Thioredoxin, a small bacterial redox protein, offers a binder a site built largely from loops, where exposed nonpolar side chains lie among charged residues and free backbone groups. The chemical problem is to cover such a surface while compensating the polar groups that lose their water.

Target sequence: MKAISNNTEFEQIIAGEKPVVLDFYADWCGPCRALLPVLEAVETDYAEHIVVAKVNVDQNPELAAKFGVRSIPAVYLMKNGAVVDQFTGVQGRPEINKRIDHLISADIDNTSKLNIMPH

Starting nanobody: EVQLVESGGGLVQPGGSLRLSCAASGFTFSDYYMSWVRQAPGKGLEWIGEINTDGTLYYNPSLKSLVTISRDNSKNTLYLQMNSLRAEDTATYYCTAYLLDEYGTVGLENYWGQGTTVTVSS

All structures and outcomes described here were computed, and none was measured. Residues are numbered sequentially along each chain, not by an antibody scheme.

In the starting model, binder CDR3 residues V106 and L108 formed backbone hydrogen bonds with target I72 and R70, respectively, and both lay against target W28. Binder framework residue L45 met target D58, binder W47 covered target D27, W28 and R33, and E50 in CDR2 formed a salt bridge with that arginine.

In round 1, predicted binding for the Y103K/L108F variant was weaker than for the starting design. CDR3 position 103 only grazed target T88 and G89 with either side chain. The phenylalanine additionally reached target V57 but lost leucine's backbone hydrogen bond to R70, suggesting that the ring fitted at the expense of backbone pairing.

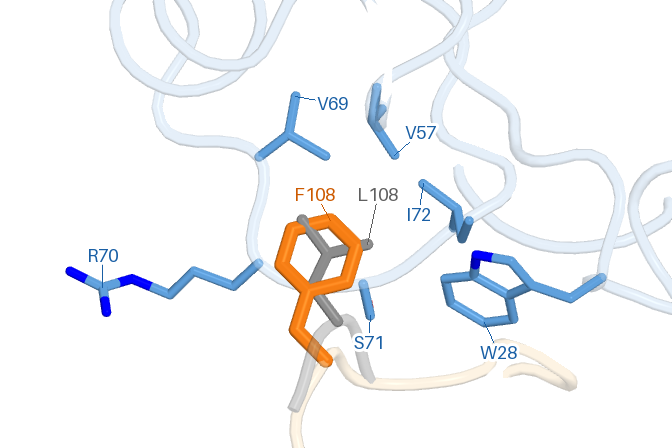
L108F beside target W28, V57, V69, R70 and I72, with the old side chain gray, the new one orange and target residues blue. Dashes in these pictures mark polar contacts in a single prediction; some don't hold up in repeat predictions, and the text doesn't count them.

In round 2, grafting T96M onto the starting design improved its predicted grip, and the edit was kept. At the base of CDR3, threonine had made no lasting contact, whereas methionine reached target W28. The longer, flexible side chain probably covered more of the nonpolar indole ring.

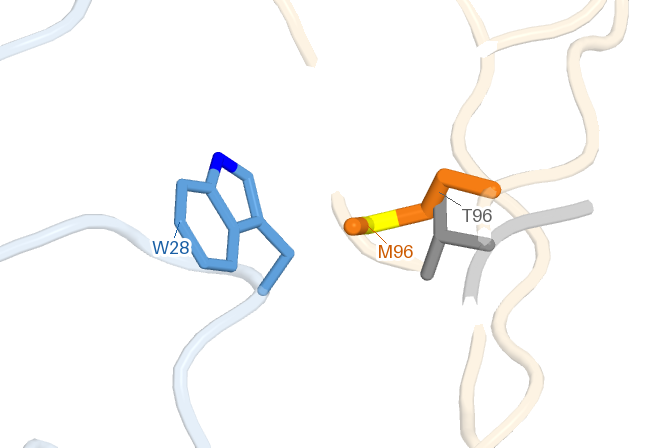
T96M beside target W28.

With L108V in round 3, the binder was expected to bind less tightly than the best design so far. Valine retained the backbone hydrogen bond and packing with target R70 but lost W28, V69 and I72. It was apparently too short to span this hydrophobic patch.

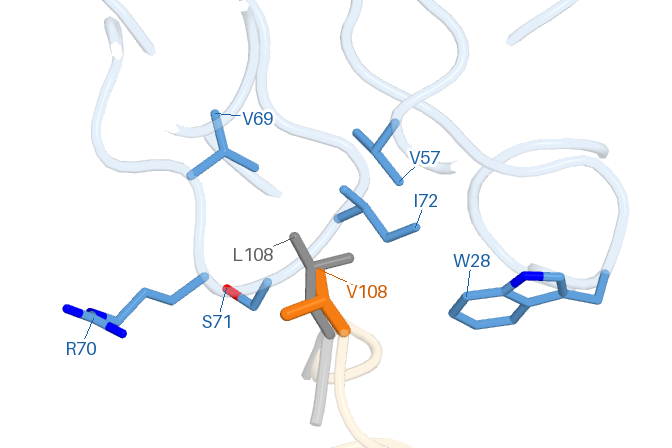
L108V with target W28, V69, R70 and I72.

The Y98G variant of round 4 probably bound less strongly, according to the prediction. The CDR3 tyrosine had only brushed target W28 and G30, and glycine made no stable contact, yet the framework contacts changed. Binder V37 gained target W28 and binder W47 exchanged target D27 for G30, while binder L45 lost target D58 and the E50 salt bridge broke. Here the losses may have outweighed the gains.

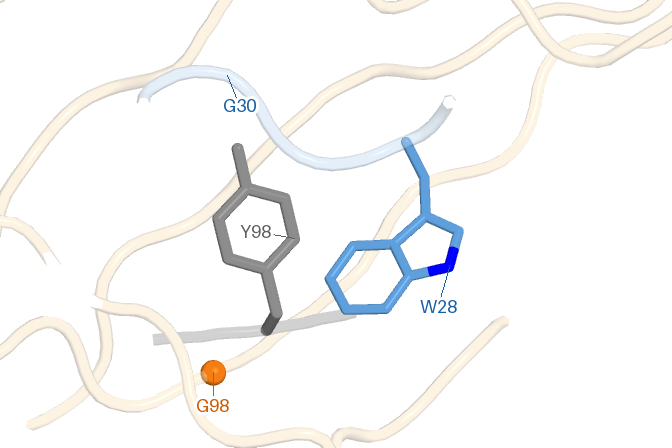
Y98G beside target W28 and G30.

The T105H variant of round 5 was predicted to show far weaker binding than the best design so far. The CDR3 threonine had hydrogen-bonded to target S71 and rested against I72 and T88. Histidine instead lay against target T88 and G89, bonding to the T88 backbone, while binder D101 took over the S71 bond. The framework contacts shifted as in round 4. The imidazole was possibly too large for threonine's place.

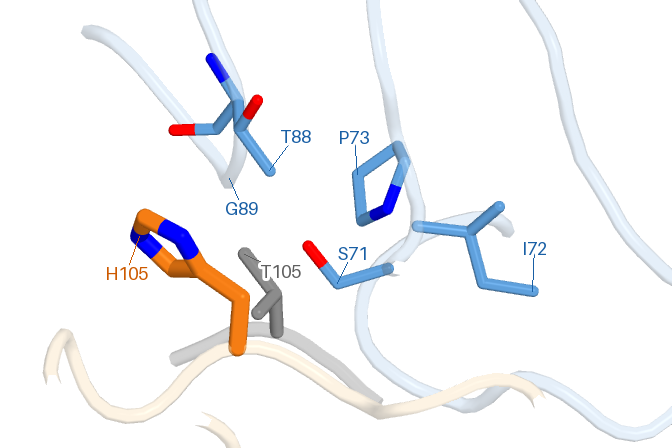
T105H with target S71, I72, T88 and G89.

In round 6, L100I/G107S was predicted to leave the binder better able to bind, and both CDR3 edits were carried forward. Position 100 still met target P31, position 107 still skimmed target W28, R70 and S71, and binder T105 lost its contacts with target S71 and I72. The contacts did not explain the gain, and neither edit was tested alone.

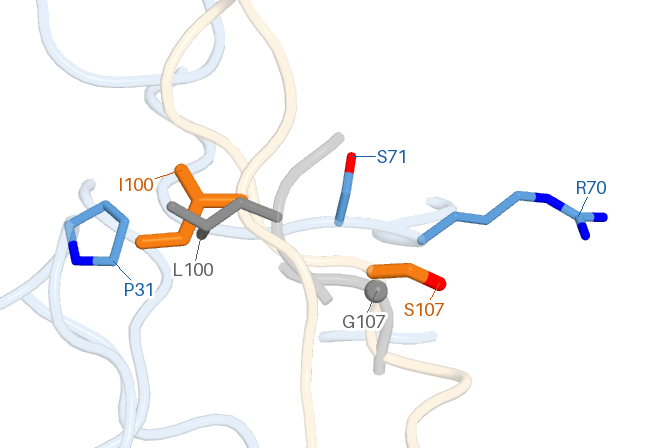
L100I and G107S with target P31, R70 and S71.

In round 7, computed binding strength for I100M was lower than for the best design so far. Both side chains rested on target P31, so the contacts gave no explanation, although a flexible methionine may cost more to immobilize.

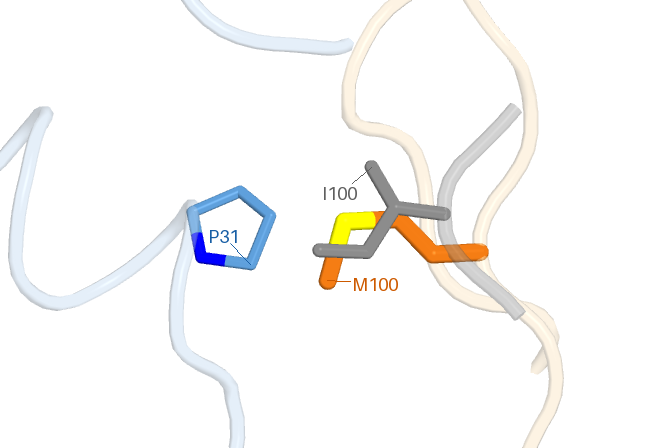
I100M beside target P31.

Adding S107H/N110K in round 8 greatly loosened the modelled grip. In CDR3, histidine settled against target S71, which serine had only skimmed. Lysine firmed up asparagine's faint contact with target W28 and formed a salt bridge with D58. Crowding or the cost of desolvating a charge may have outweighed these new contacts.

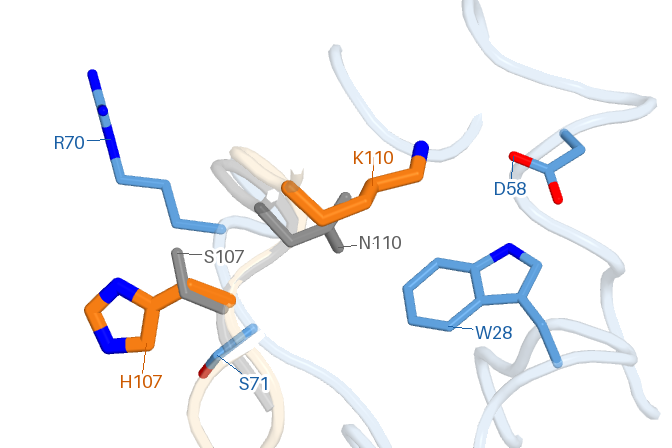
S107H and N110K with target W28, D58, R70 and S71.

With S35Y/V106I in round 9, the binder was expected to bind far less tightly. The CDR1 tyrosine pressed against target W28, which serine had scarcely reached. Isoleucine kept valine's contacts and added target C29, while binder L45 lost target D58. Enlarging both side chains may have overfilled the space around the target's indole.

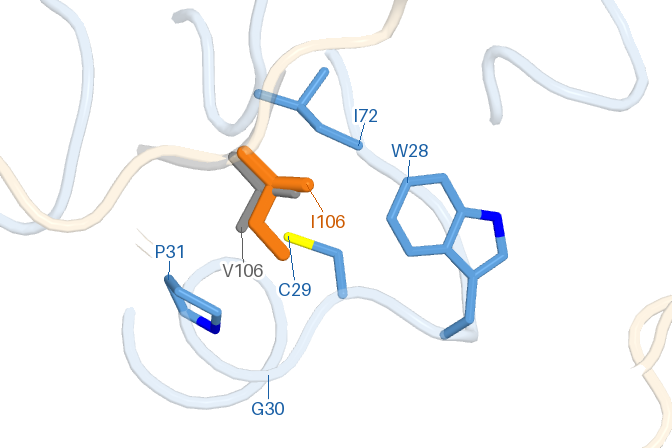
V106I with target W28, C29, P31 and I72.

The I100F variant of round 10 was computed to bind much less strongly. Phenylalanine kept the contact with target P31, and binder T105 regained target S71 and I72. Binder V37 reached target W28, but the contacts with target D27 and D58 and the R33 salt bridge disappeared. The bulky ring may have changed how the binder sat.

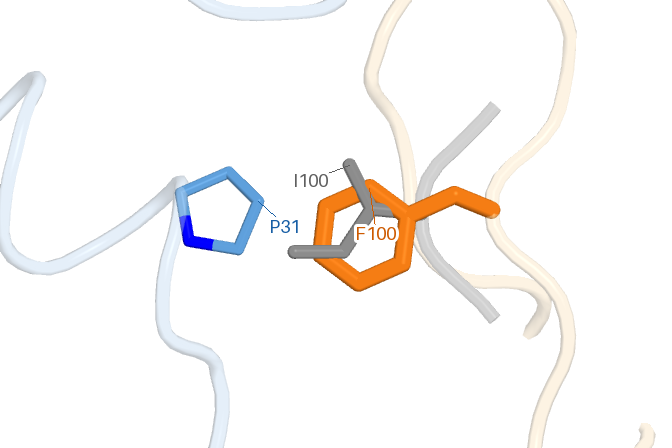
I100F beside target P31.

The S107M variant of round 11 was predicted to show far weaker binding than the best design so far. Methionine only grazed target R70 and S71 and lost serine's light touch on W28, while binder L45 left target D58. A long side chain apparently found nothing useful to fill here.

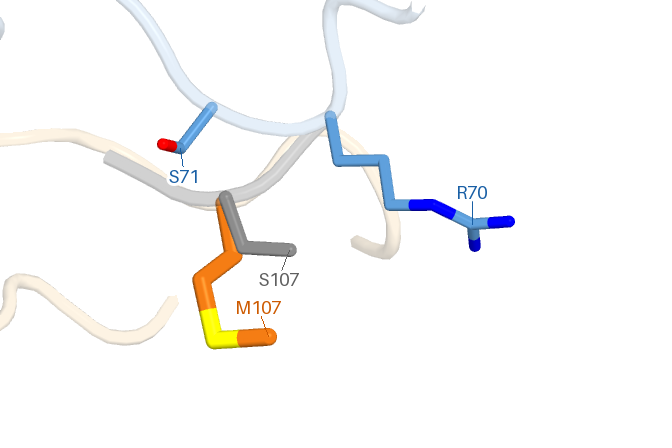
S107M beside target R70 and S71.

In round 12, E50W was expected to leave the binder much less able to bind. The CDR2 salt bridge to target R33 gave way to packing against G30. A large, uncharged indole was probably a poor replacement for a carboxylate next to arginine.

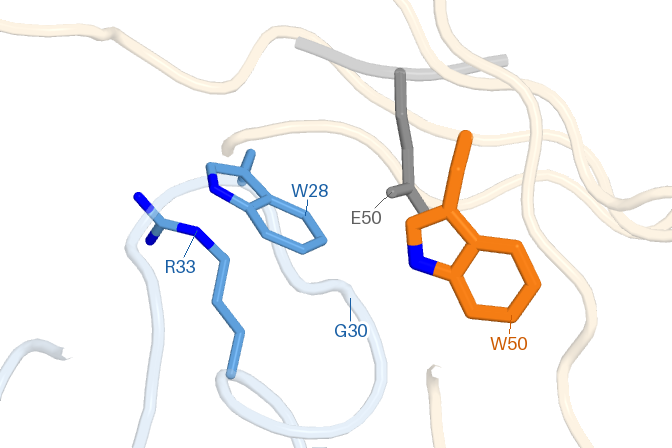
E50W with target W28, G30 and R33.

In round 13, Y98G was tried again, and predicted binding was far stronger than for the best design so far, so it was kept. Removing tyrosine eliminated its hydrogen bond to the target G30 backbone, and glycine made no lasting contact. The framework gains and losses of round 4 recurred, including the broken salt bridge, but binder T105 now also gained packing against target S71. Only L100I/G107S distinguished the two backgrounds, suggesting that this pair let CDR3 settle favorably once the ring was gone.

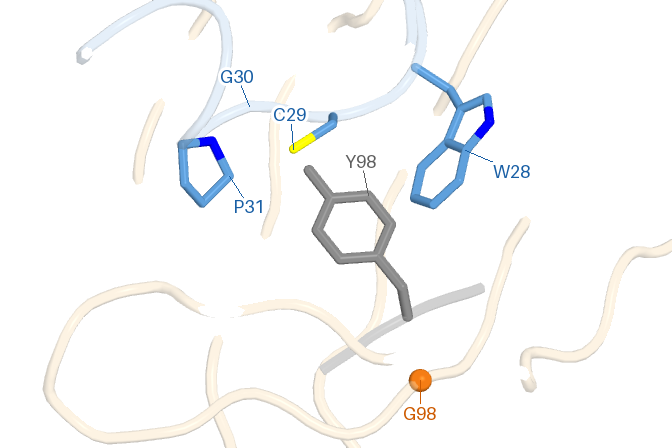
Y98G with target W28, C29, G30 and P31.

Introducing Y103I/G104L in round 14 sharply loosened the predicted grip. Position 103 lost a backbone hydrogen bond it had acquired with target V90. Leucine, replacing a glycine that lightly touched target P31, I72, P73 and G89, leaned on V90. Binder V106 gained target C29, but binder T105 lost its packing with target S71 and its hydrogen bonds to T88 and G89. The pair may have distorted the CDR3 turn.

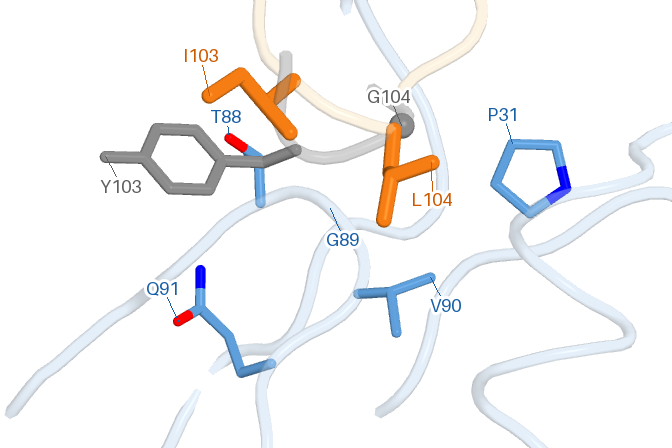
Y103I and G104L with target P31, T88, G89 and V90.

With T105H/L108W in round 15, the binder was expected to bind far less tightly. Threonine had hydrogen-bonded to target T88 and G89, and leucine had covered target W28, V69, R70 and I72. The variant could not be placed reliably on the target, so its contacts could not be interpreted.

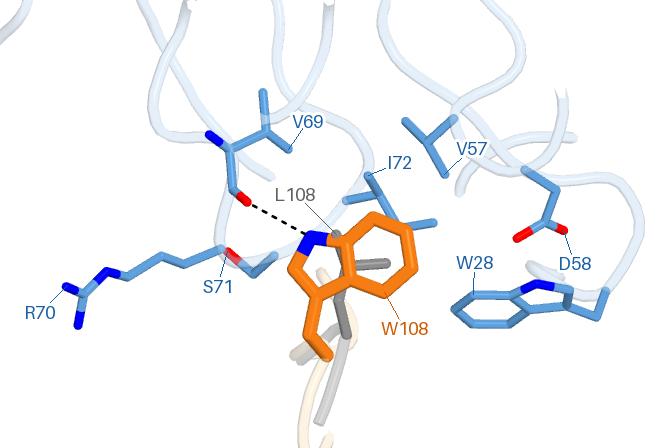
L108W with target W28, V69, R70 and I72.

The T105S/V106I variant of round 16 was computed to bind about as strongly as the best design so far, and was not adopted. Serine stayed against target T88 but exchanged hydrogen bonds to T88 and G89 for bonds to S71 and the I72 backbone. Isoleucine kept target P31 and the I72 backbone pairing but lost W28. These conservative changes may have balanced out.

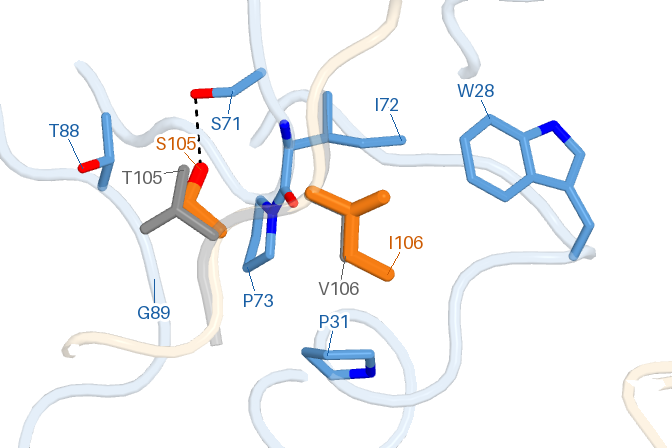
T105S and V106I with target W28, P31, S71, I72 and T88.

The I100V/L108V variant of round 17 was predicted to show far weaker binding. Position 100 lost its by then faint contact with target P31, and position 108 lost target W28 and V69 while retaining R70 and I72. Binder T105 traded target S71 for I72, and the hydrogen bonds to target T88 and V90 disappeared. Insufficient reach was again plausible, though the edits were not separated.

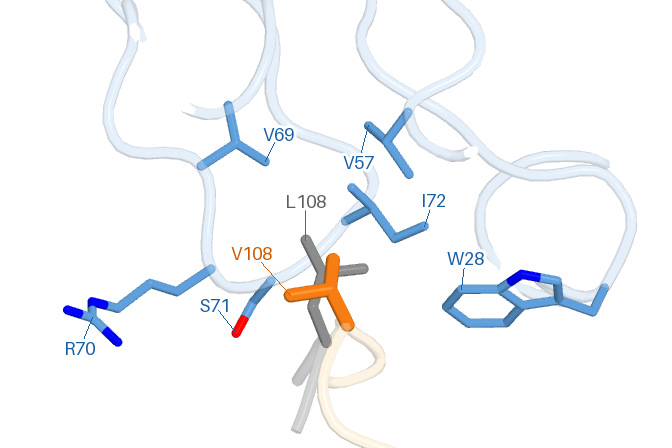
L108V with target W28, V69, R70 and I72.

In round 18, I100M/V106Y was predicted to leave the binder much less able to bind. Methionine lost touch with target P31, whereas tyrosine kept valine's contacts and added target C29. The hydrogen bonds to target T88 and V90 were again lost, although binder T105 bonded to target S71 and reached I72. The altered side chains may have displaced the neighboring turn.

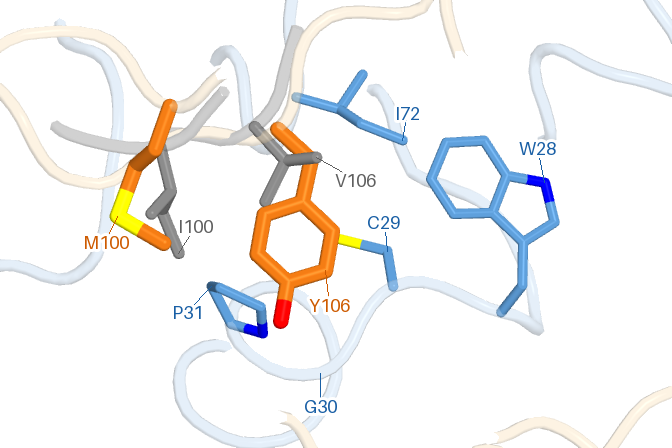
I100M and V106Y with target W28, C29, P31 and I72.

The best design overall came from round 13, carried T96M, Y98G, L100I and G107S, and was predicted to bind far more strongly than the start, with a confidently modelled interface.

Final sequence: EVQLVESGGGLVQPGGSLRLSCAASGFTFSDYYMSWVRQAPGKGLEWIGEINTDGTLYYNPSLKSLVTISRDNSKNTLYLQMNSLRAEDTATYYCMAGLIDEYGTVSLENYWGQGTTVTVSS

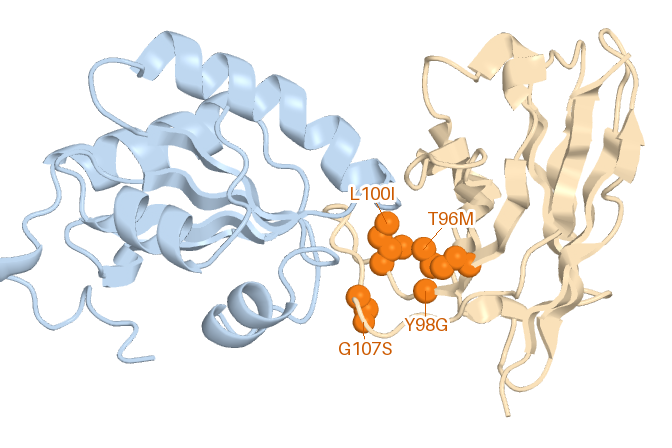
The final complex, with the target pale blue, the binder pale orange and side chains that differ from the start as orange spheres.

The predictions favored surrounding target W28 with nonpolar side chains, supplied by binder V37, W47, M96, V106, L108 and W112. They also favored backbone pairing of binder Y103, V106 and L108 with target V90, I72 and R70, respectively. In the binder, leucine best suited position 108, a small hydroxyl side chain suited 105, and compact branched side chains suited 100 and 106. Glycine at 98 helped only once I100 and S107 were present. The predictions disfavored shortening L108 or adding bulk at 50, 100, 105 or 107, as well as paired edits that put large residues at 35, 104, 106 or 108, even when these made extra contacts.